Mutating a minibinder against an Empedobacter T9SS sorting domain protein

An arginine stood out on the strands of the target, a T9SS type A sorting domain-containing protein from Empedobacter, its long, charged side chain bordering a largely hydrophobic surface. Facing it was a three-helix minibinder of 65 residues. All structures and outcomes described here were computed from a structural model, so they are plausible predictions that no measurement has verified.

Target sequence: MCTFLITLPDSDLGVSEISKVDFEVYPNPTTDIINIKTKGKLSSSTLYNLNGEVVLKSTDSKINVKNLFKGIYVLRTLIDGKESTKKIIKN

Starting binder: MSKLKYTLEEISKVIDEGPEEFERFIDAIIKLDGNGASSEEARAEAAKAAQAFREFIEERLEKKS

Computed backbone of the complex, before any changes:
């Protein structure tokens, strides 16, 4: 639980404040790639900008964000049928 | 590329200070995605939530200036 504190630069609850499904995203901040680490089966991921627009959808645990503008995005994942979200900083 | 008025780190820190405001924004955009773009009510709700969240962020950041 506490083992992933080093990998999460933002302060989330609990063991890095992950409250719904146990998953990690890295690097964050990122420039090119988002990696999703989870014990469950990742069925989909969706990336939204702060205007609420979908900017990327993927079923891959590696998501290429090289072409996105710098900004803050929300990553929504469906893992084992459960939805979770994470803030992503794109440099 | 356009230049941001604030750094991403500043914006990220403000977002972390308002977890309830962030969750409200997230809930609205997930509802829009789940109901589809054809739902006028979902689009209006998501637009309101995005604007409220941006205003929350800008309000906190302006205290620095």
């Amino acid at each position: 639980m506490c083992t992933f504190l080093i990998t999460l630069p933002d302060s989330d609850l609990g063991v890095s404040e992950i409250s719904k499904v146990d998953f990690e995203v890295y690097p964050n901040p990122t420039t090119d790639i988002i990696n999703i680490k989870t014990k469950g089966k990742l069925s989909s991921s969706t990336l939204y900008n702060l205007n609420g627009e979908v900017v990327l959808k993927s079923t891959d645990s590696k998501i290429n964000v090289k072409n996105l503008f710098k900004g803050i995005y929300v990553l929504r994942t469906l893992i084992d049928g459960k939805e979770s979200t994470k803030k992503i900083i794109k440099n | 590329m356009s230049k941001l008025k604030y750094t991403l780190e500043e914006i990220s820190k403000v977002i972390d200070e308002g977890p309830e405001e962030f969750e409200r924004f997230i809930d609205a955009i997930i509802k829009l995605d789940g109901n589809g773009a054809s739902s006028e009510e979902a689009r209006a709700e998501a637009a309101k939530a995005a604007q409220a969240f941006r205003e929350f962020i800008e309000e906190r950041l302006e205290k620095k200036s």

At the outset, the binder's first helix laid Leu8, Ile11, Ser12, Ile15 and Asp16 across target Gly71, Ile72, Lys87 and Ile89. Its second helix covered target Leu50, Gly52 and Val74, and placed its Asp33 among target Tyr48, Lys57 and Arg76. The third helix met target Asn51 through binder Ala50. Each mutant was made from the current lead, the best binder up to that point, and compared with it.

Mutant 1. Introduced into the binder, Leu4→Phe, Leu8→Pro, Asp27→Asn and Ile29→Ala gave a lower predicted affinity. In the first helix, Pro8 kept target Gly71 but exchanged Ile89 and Asn91 for Lys70 and Ile72. In the second, Ala29 still met target Tyr48 and Gly52, presumably burying less surface than isoleucine. Binder positions 4 and 27 made no lasting contact before or after. The starting design remained the lead.

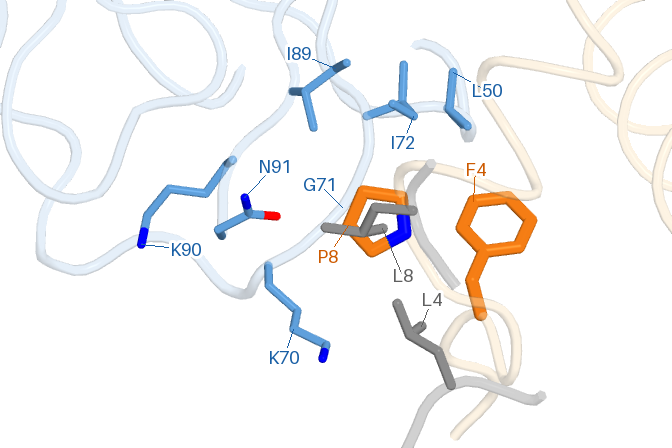
Leu8→Pro and Leu4→Phe with target Lys70, Gly71, Ile72 and Ile89, showing old side chains in gray, new ones in orange and target residues in blue. Only one of the repeated predictions is pictured each time, with dashes for its possible hydrogen bonds; some don't hold up in repeat predictions, and the text doesn't count them.

Mutant 2. When Leu8→Asp, Asp33→Ala and Phe53→Tyr were applied, computed binding went down. Ala33 only grazed target Tyr48, giving up the hydrogen bond to it and the salt bridges to Lys57 and Arg76. Asp8 put a charge where leucine had covered target Ile89, and Tyr53, in the third helix, lost a faint contact with target Leu50. Any of these losses could have contributed.

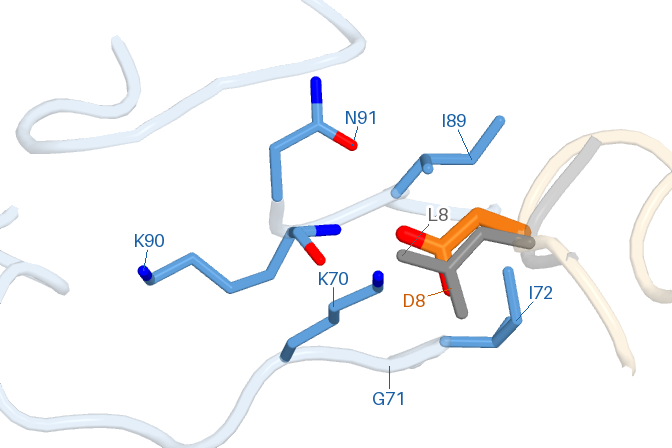
Leu8→Asp with target Lys70, Gly71, Ile89 and Asn91.

Mutant 3. As for Leu8→Thr, Ile11→Phe, Phe25→Gly and Ile26→Met, the binder ended up binding worse in the prediction. It could not be placed reliably, so its new contacts were unknown. Glycine removed the ring that had rested on target Leu50 and Gly52 and may have loosened the second helix, but the residues facing target Ile89, Ile72 and Val74 changed too.

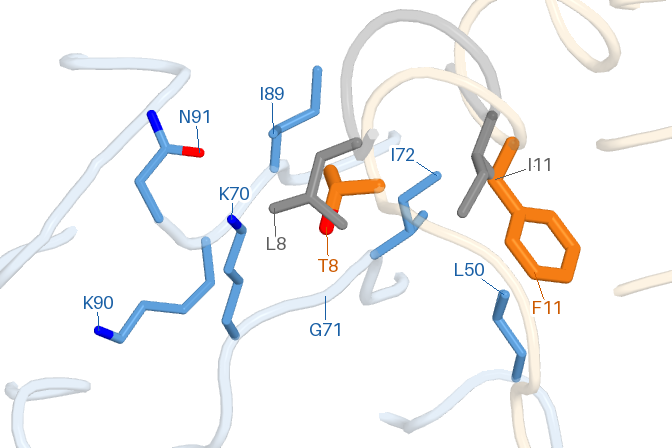
Leu8→Thr and Ile11→Phe with target Leu50, Gly71, Ile72 and Ile89.

Mutant 4. Assessed with Phe22→Met, Phe25→Ile and Ile30→Val, the binder was predicted to underperform the current lead. These second-helix positions had covered target Val74, Leu50, Gly52 and Arg76. All stayed hydrophobic but shrank, and no dependable binding mode emerged, suggesting that hydrophobicity alone was not enough.

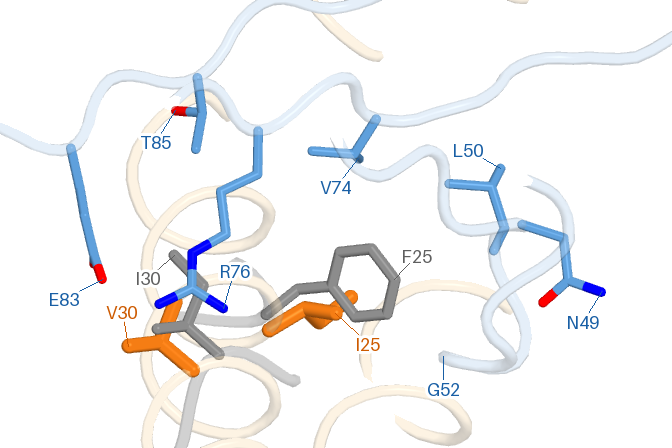
Phe25→Ile and Ile30→Val, with the mutant laid onto the earlier design's pose, beside target Leu50, Gly52, Val74 and Arg76.

Mutant 5. The Phe22→Trp, Gly34→Asp and Glu40→Pro substitutions enhanced predicted affinity. In the second helix, the larger ring of Trp22 kept target Val74 and also reached Lys87. Asp34 formed a new salt bridge to target Arg76, though close to the like charge of Glu83. Pro40, in the third helix, stayed off the interface, and binder Phe25 lost target Gly52. The added contacts plausibly outweighed the costs, and this mutant became the current lead.

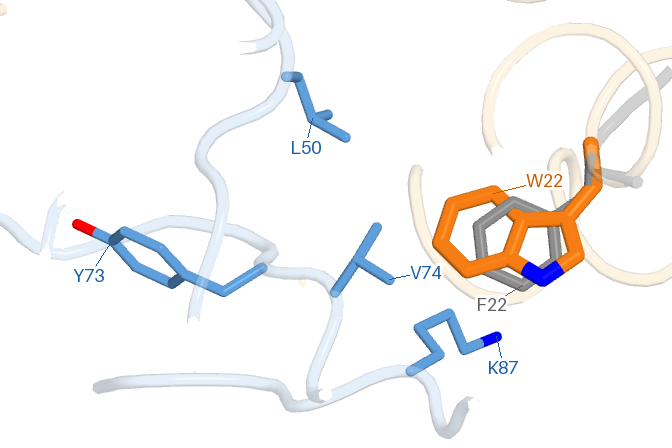
Phe22→Trp with target Leu50, Tyr73, Val74 and Lys87.

Mutant 6. The Leu8→Trp, Ile29→Tyr, Asp33→Phe and Ala50→Tyr changes seemed to hurt modelled binding badly, leaving the binder's position uncertain. Phenylalanine could not replace the aspartate's salt bridges to target Lys57 and Arg76, and new aromatic rings on all three helices may have crowded the interface.

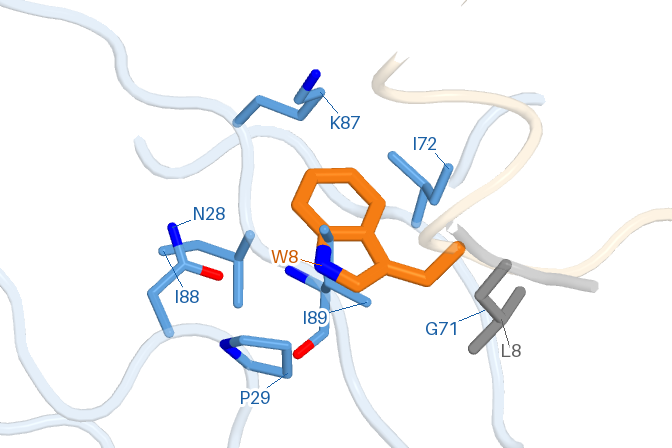
Leu8→Trp, with the mutant laid onto the earlier design's pose, beside target Pro29, Gly71, Ile72 and Ile89.

Mutant 7. Introduced together, Ser12→Leu, Phe25→Tyr and Asp33→Glu severely compromised predicted affinity. No trustworthy complex was obtained. Leucine lacked the hydroxyl with which Ser12 had hydrogen-bonded to target Lys87, and tyrosine added a polar group to the ring facing target Leu50. Glutamate kept the charge at binder position 33, but its extra length may have fitted poorly among target Tyr48, Lys57 and Arg76.

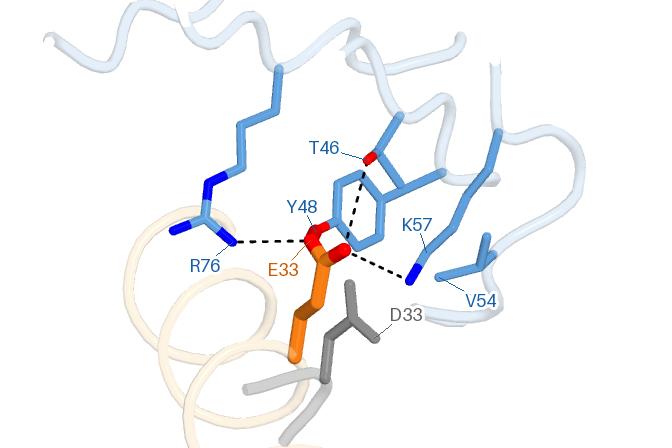
Asp33→Glu with target Tyr48, Lys57 and Arg76.

Mutant 8. With Leu8→Val, Ile15→Leu, Ile26→Phe and Ile30→Trp applied, computed binding fell sharply. The model settled on no clear arrangement. Large rings replaced the isoleucines lying against target Val74, Thr85 and Arg76, perhaps holding the second helix off the strands, while the subtler mutations may have disturbed the first helix's fit over target Ile72 and Ile89.

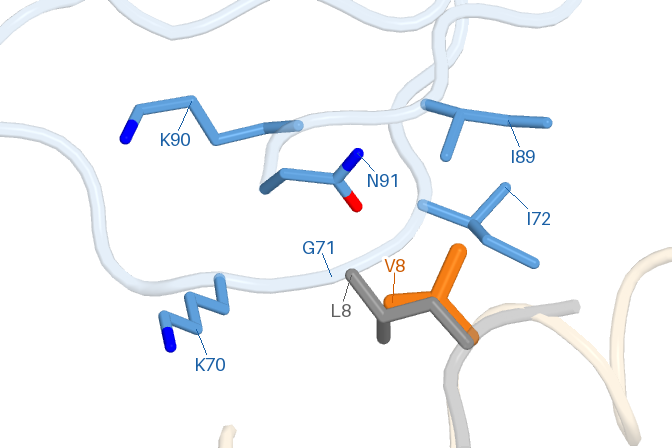
Leu8→Val with target Lys70, Gly71 and Ile89.

Mutant 9. As for Ser2→Pro, Leu8→Pro, Ala50→Arg and Arg54→His, the binder ended up with better predicted binding. In the third helix, Arg50 lay against target Asn51 and hydrogen-bonded to its backbone, where alanine had hardly reached. His54 traded the arginine's bond to target Asn51 for one to the backbone of Leu50, against which binder Phe53 now packed. Pro8 gave up target Ile89, but binder Glu9 took over that contact and bonded to target Asn91. Pro2 made no steady contact. Since Leu8→Pro also appeared in the weaker mutant 1, it could not be credited alone. This became the current lead.

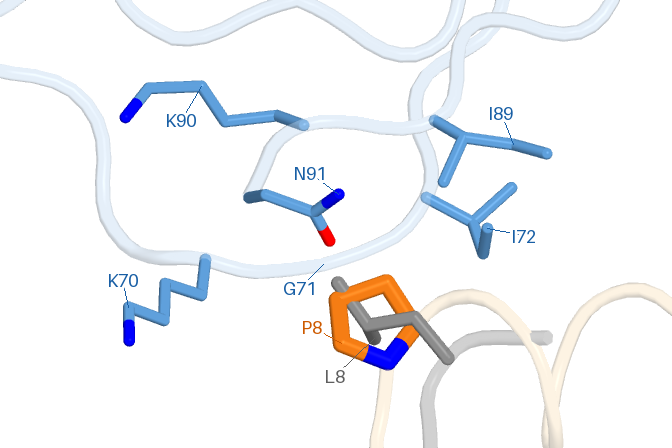
Leu8→Pro with target Lys70, Gly71, Ile89 and Asn91.

Mutant 10. Assessed with Glu9→Tyr, Phe25→Tyr and Arg50→Ser, the binder fell short of the current lead in the model. Tyr25 added hydrogen bonds to the backbone of target Leu50 and Gly52. However, Tyr9 let go of target Ile89 and Asn91, and Ser50 of target Asn51, losses that may have outweighed the new bonds.

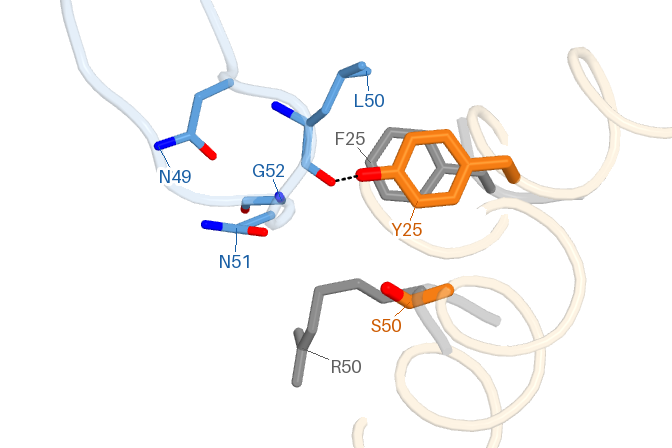
Phe25→Tyr and Arg50→Ser with target Leu50, Asn51 and Gly52.

Mutant 11. The Asp34→Glu, Arg50→Ser and Phe53→Leu substitutions were roughly neutral for predicted affinity. Glu34 lost the salt bridge to target Arg76 and sat near Glu83, while Leu53 only brushed target Leu50. Possibly in compensation, Ser50 bonded to that leucine's backbone and, amid other shifts in packing, binder Phe25 and Ile29 reached target Val74. The mutations were not kept.

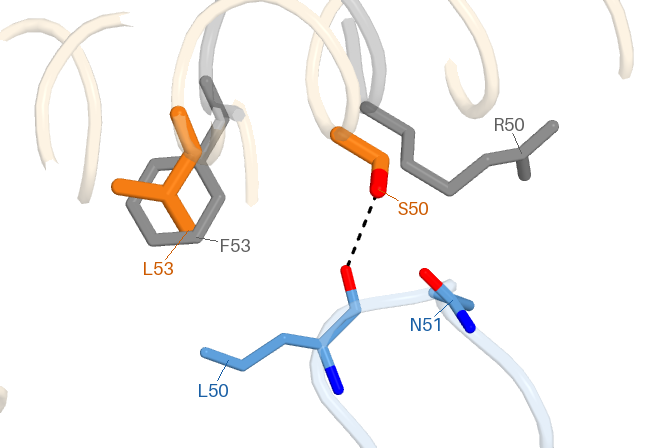
Arg50→Ser and Phe53→Leu with target Leu50 and Asn51.

Mutant 12. The Glu9→Met, Ile11→Phe, Phe25→Val and Ile30→Gln changes appeared to do great harm to computed binding. Met9 left target Ile89 and Asn91 for Pro29. The short Val25 scarcely reached target Leu50, and binder His54 lost its bond there. Phe11 and Gln30 still met target Ile72 and Arg76, respectively, so the weakened hold on the target's loops was a likely cause.

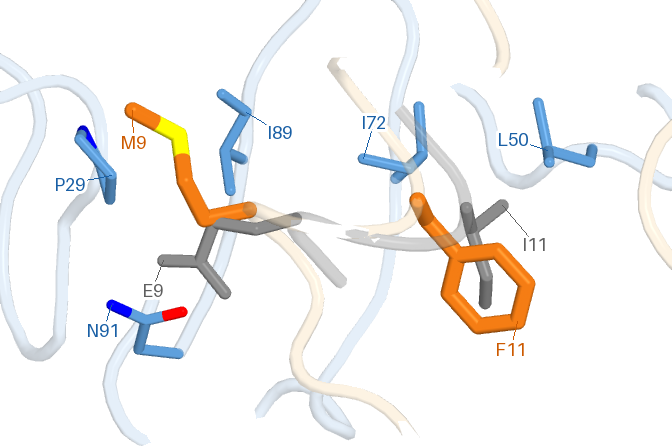
Glu9→Met and Ile11→Phe with target Pro29, Ile72, Ile89 and Asn91.

Mutant 13. Once introduced, Ile15→Val, Asp16→Glu, Ile30→Ala and Asp33→Gln gave a far lower predicted affinity. Gln33 hydrogen-bonded to target Tyr48 and Arg76 but, being neutral, made no salt bridges, and Ala30 nearly lost touch with that arginine. Val15 and Glu16 only skimmed target Lys87, removing another salt bridge. Binder Ser12 lost its backbone hydrogen bond to that lysine, and binder Glu9 released target Ile89 and Asn91. Both charged regions of the site seemed to suffer together.

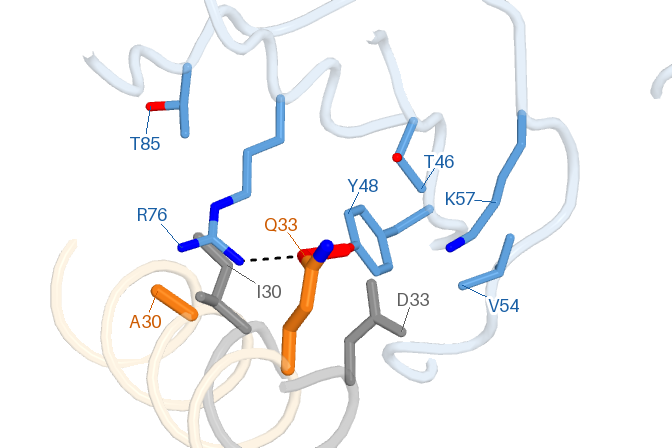
Asp33→Gln and Ile30→Ala with target Tyr48, Lys57 and Arg76.

Mutant 14. When Ile11→Val, Ser12→Asp and Phe25→Pro were applied, expected binding dropped steeply, and there was no reliable pose to inspect. Proline in the body of the second helix probably distorted it, besides removing the ring from target Leu50. Aspartate might seem a natural partner for target Lys87, but its effect could not be separated from the others.

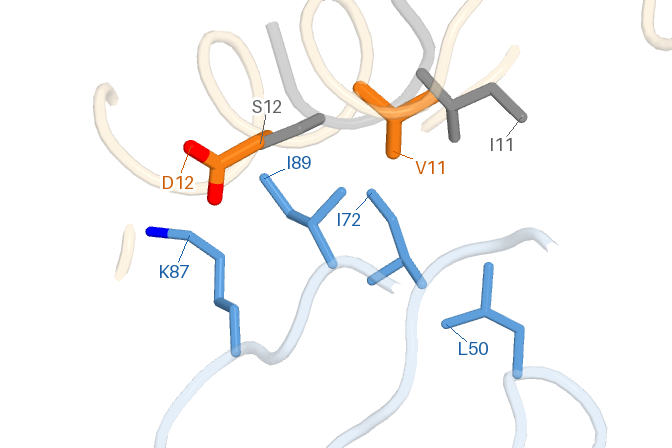
Ser12→Asp and Ile11→Val with target Ile72, Lys87 and Ile89.

Mutant 15. As for Ile15→Tyr, Phe25→Leu and Ile26→Arg, the binder was predicted to bind much worse. Leu25 retained target Leu50, and Arg26 retained target Val74 and Thr85, though it brought a charge onto a largely nonpolar patch. Tyr15 kept target Lys87 but lost Ile72. Binder Ser12 lost its backbone bond to target Lys87 and its contact with Ile89, suggesting that the first helix had shifted. New packing elsewhere evidently did not compensate.

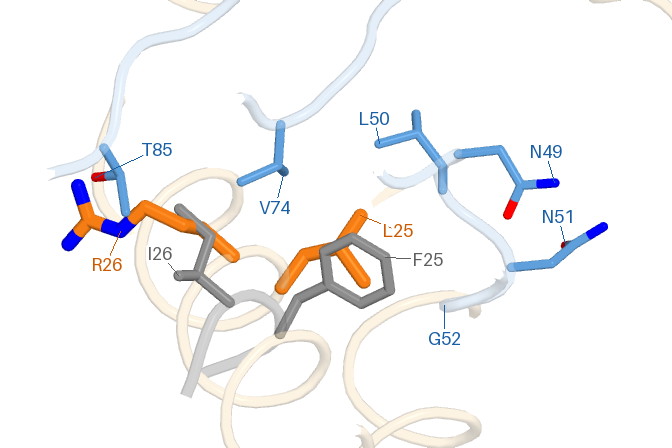
Ile26→Arg and Phe25→Leu with target Leu50, Val74 and Thr85.

Mutant 16. Assessed with Ile11→Tyr, Ile26→Thr and Ile30→Trp, the binder trailed the current lead in computed binding. Trp30 spread beyond target Arg76 onto Tyr48, Val74 and Thr85. Yet Tyr11 hardly met target Ile72, Thr26 lost target Thr85, and binder Trp22 came away from target Leu50. Broader contact at one spot apparently did not repay a looser fit elsewhere.

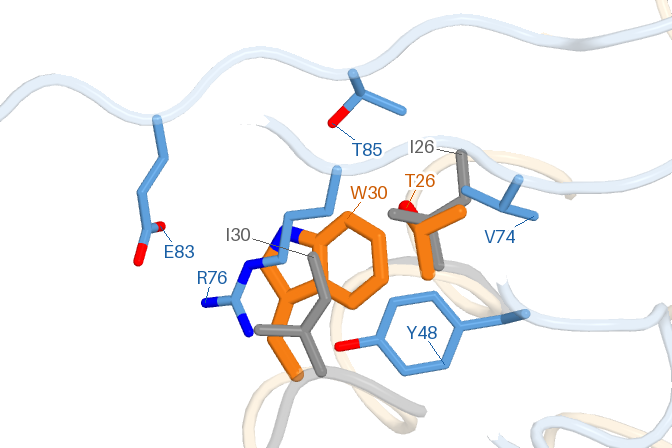
Ile30→Trp and Ile26→Thr with target Tyr48, Val74, Arg76 and Thr85.

Mutant 17. The Met1→Ser, Ile11→Thr and Glu21→Leu substitutions raised predicted affinity. Thr11 rested on target Ile72 as isoleucine had, while binder positions 1, at the terminus, and 21, in the second helix, had no lasting target contact either way. The contacts did not explain the gain. This mutant became the current lead.

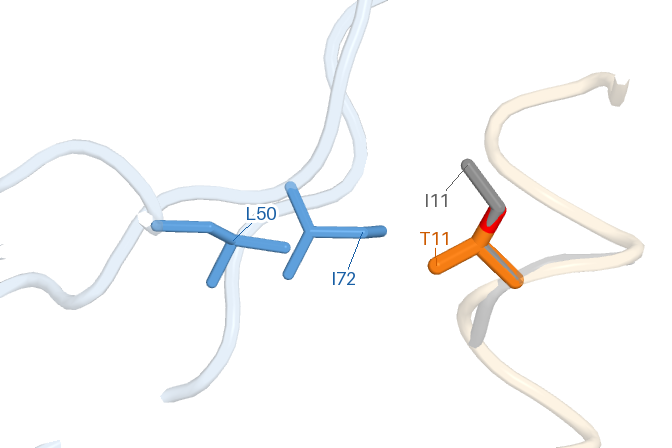
Ile11→Thr with target Leu50 and Ile72.

Mutant 18. The Pro8→Leu, Ile30→Glu and Arg50→Gln changes seemed very damaging to modelled binding. Leu8 regained target Ile89 and Asn91, but binder Glu9 lost its bond to the latter. Glu30 formed a salt bridge with target Arg76, yet left Tyr48 and approached Glu83, possibly overloading with negative charge a region that already held binder Asp33 and Asp34. Gln50 still bonded to target Asn51, though no longer to its backbone.

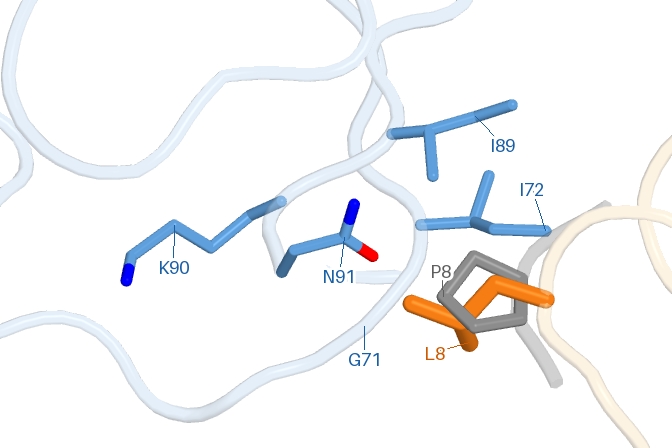
Pro8→Leu, with the old binder laid onto the new pose, beside target Gly71, Ile89 and Asn91.

Mutant 19. Introduced into the binder, Pro8→Val, Thr11→Phe and Asp34→Tyr greatly reduced predicted affinity. Val8 reached target Ile72 and Ile89, and Phe11 added target Leu50. However, Tyr34 gave up the salt bridge to target Arg76, and binder Glu9 again lost its bond to target Asn91. Mutant 11 had tolerated losing that salt bridge, so the bulkier first helix may have shared the blame.

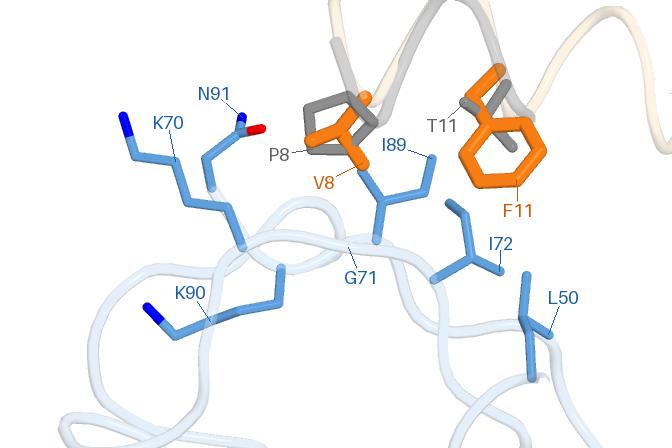
Pro8→Val and Thr11→Phe with target Leu50, Gly71, Ile72 and Ile89.

The best design overall was mutant 17, which also carried the mutations of mutants 5 and 9. It was predicted to bind far better than the starting binder, with a confidently modelled interface.

Final binder: SPKLKYTPEETSKVIDEGPELWERFIDAIIKLDDNGASSPEARAEAAKARQAFHEFIEERLEKKS

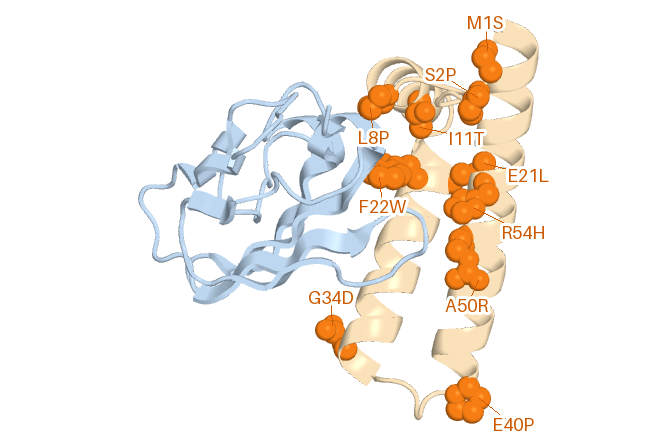
The whole final complex, with the target in pale blue, the binder in pale orange and side chains that differ from the start as orange spheres.

Because the mutations always came in groups, preferences at single positions remained inferences. The predictions favored two polar anchors on the binder. One was Asp33, a short acid that engaged target Tyr48, Lys57 and Arg76, with Asp34 as a more dispensable neighbor. The other was the small, hydroxyl-bearing Ser12 together with the acidic Asp16, both directed at target Lys87. Every mutant that replaced Ser12, Asp16 or Asp33 fared worse.

Between these anchors, the predictions favored closely fitted hydrophobic side chains: aromatic Trp22 and Phe25 over target Val74 and Leu50, and isoleucines at binder positions 15, 26, 29 and 30 against target Ile72, Val74, Tyr48 and Arg76. At the edges, they favored compact Pro8 and Thr11 by target Gly71 and Ile72, Glu9 bonded to target Asn91, and hydrogen-bonding residues such as Arg50 and His54 reaching the backbone of the target's Leu50–Asn51 loop. They disfavored combinations that neutralized binder Asp33, shrank Phe25, put aromatic rings at binder positions 11, 15, 26 or 30, or brought charge to binder positions 26 or 30, even when these created new contacts.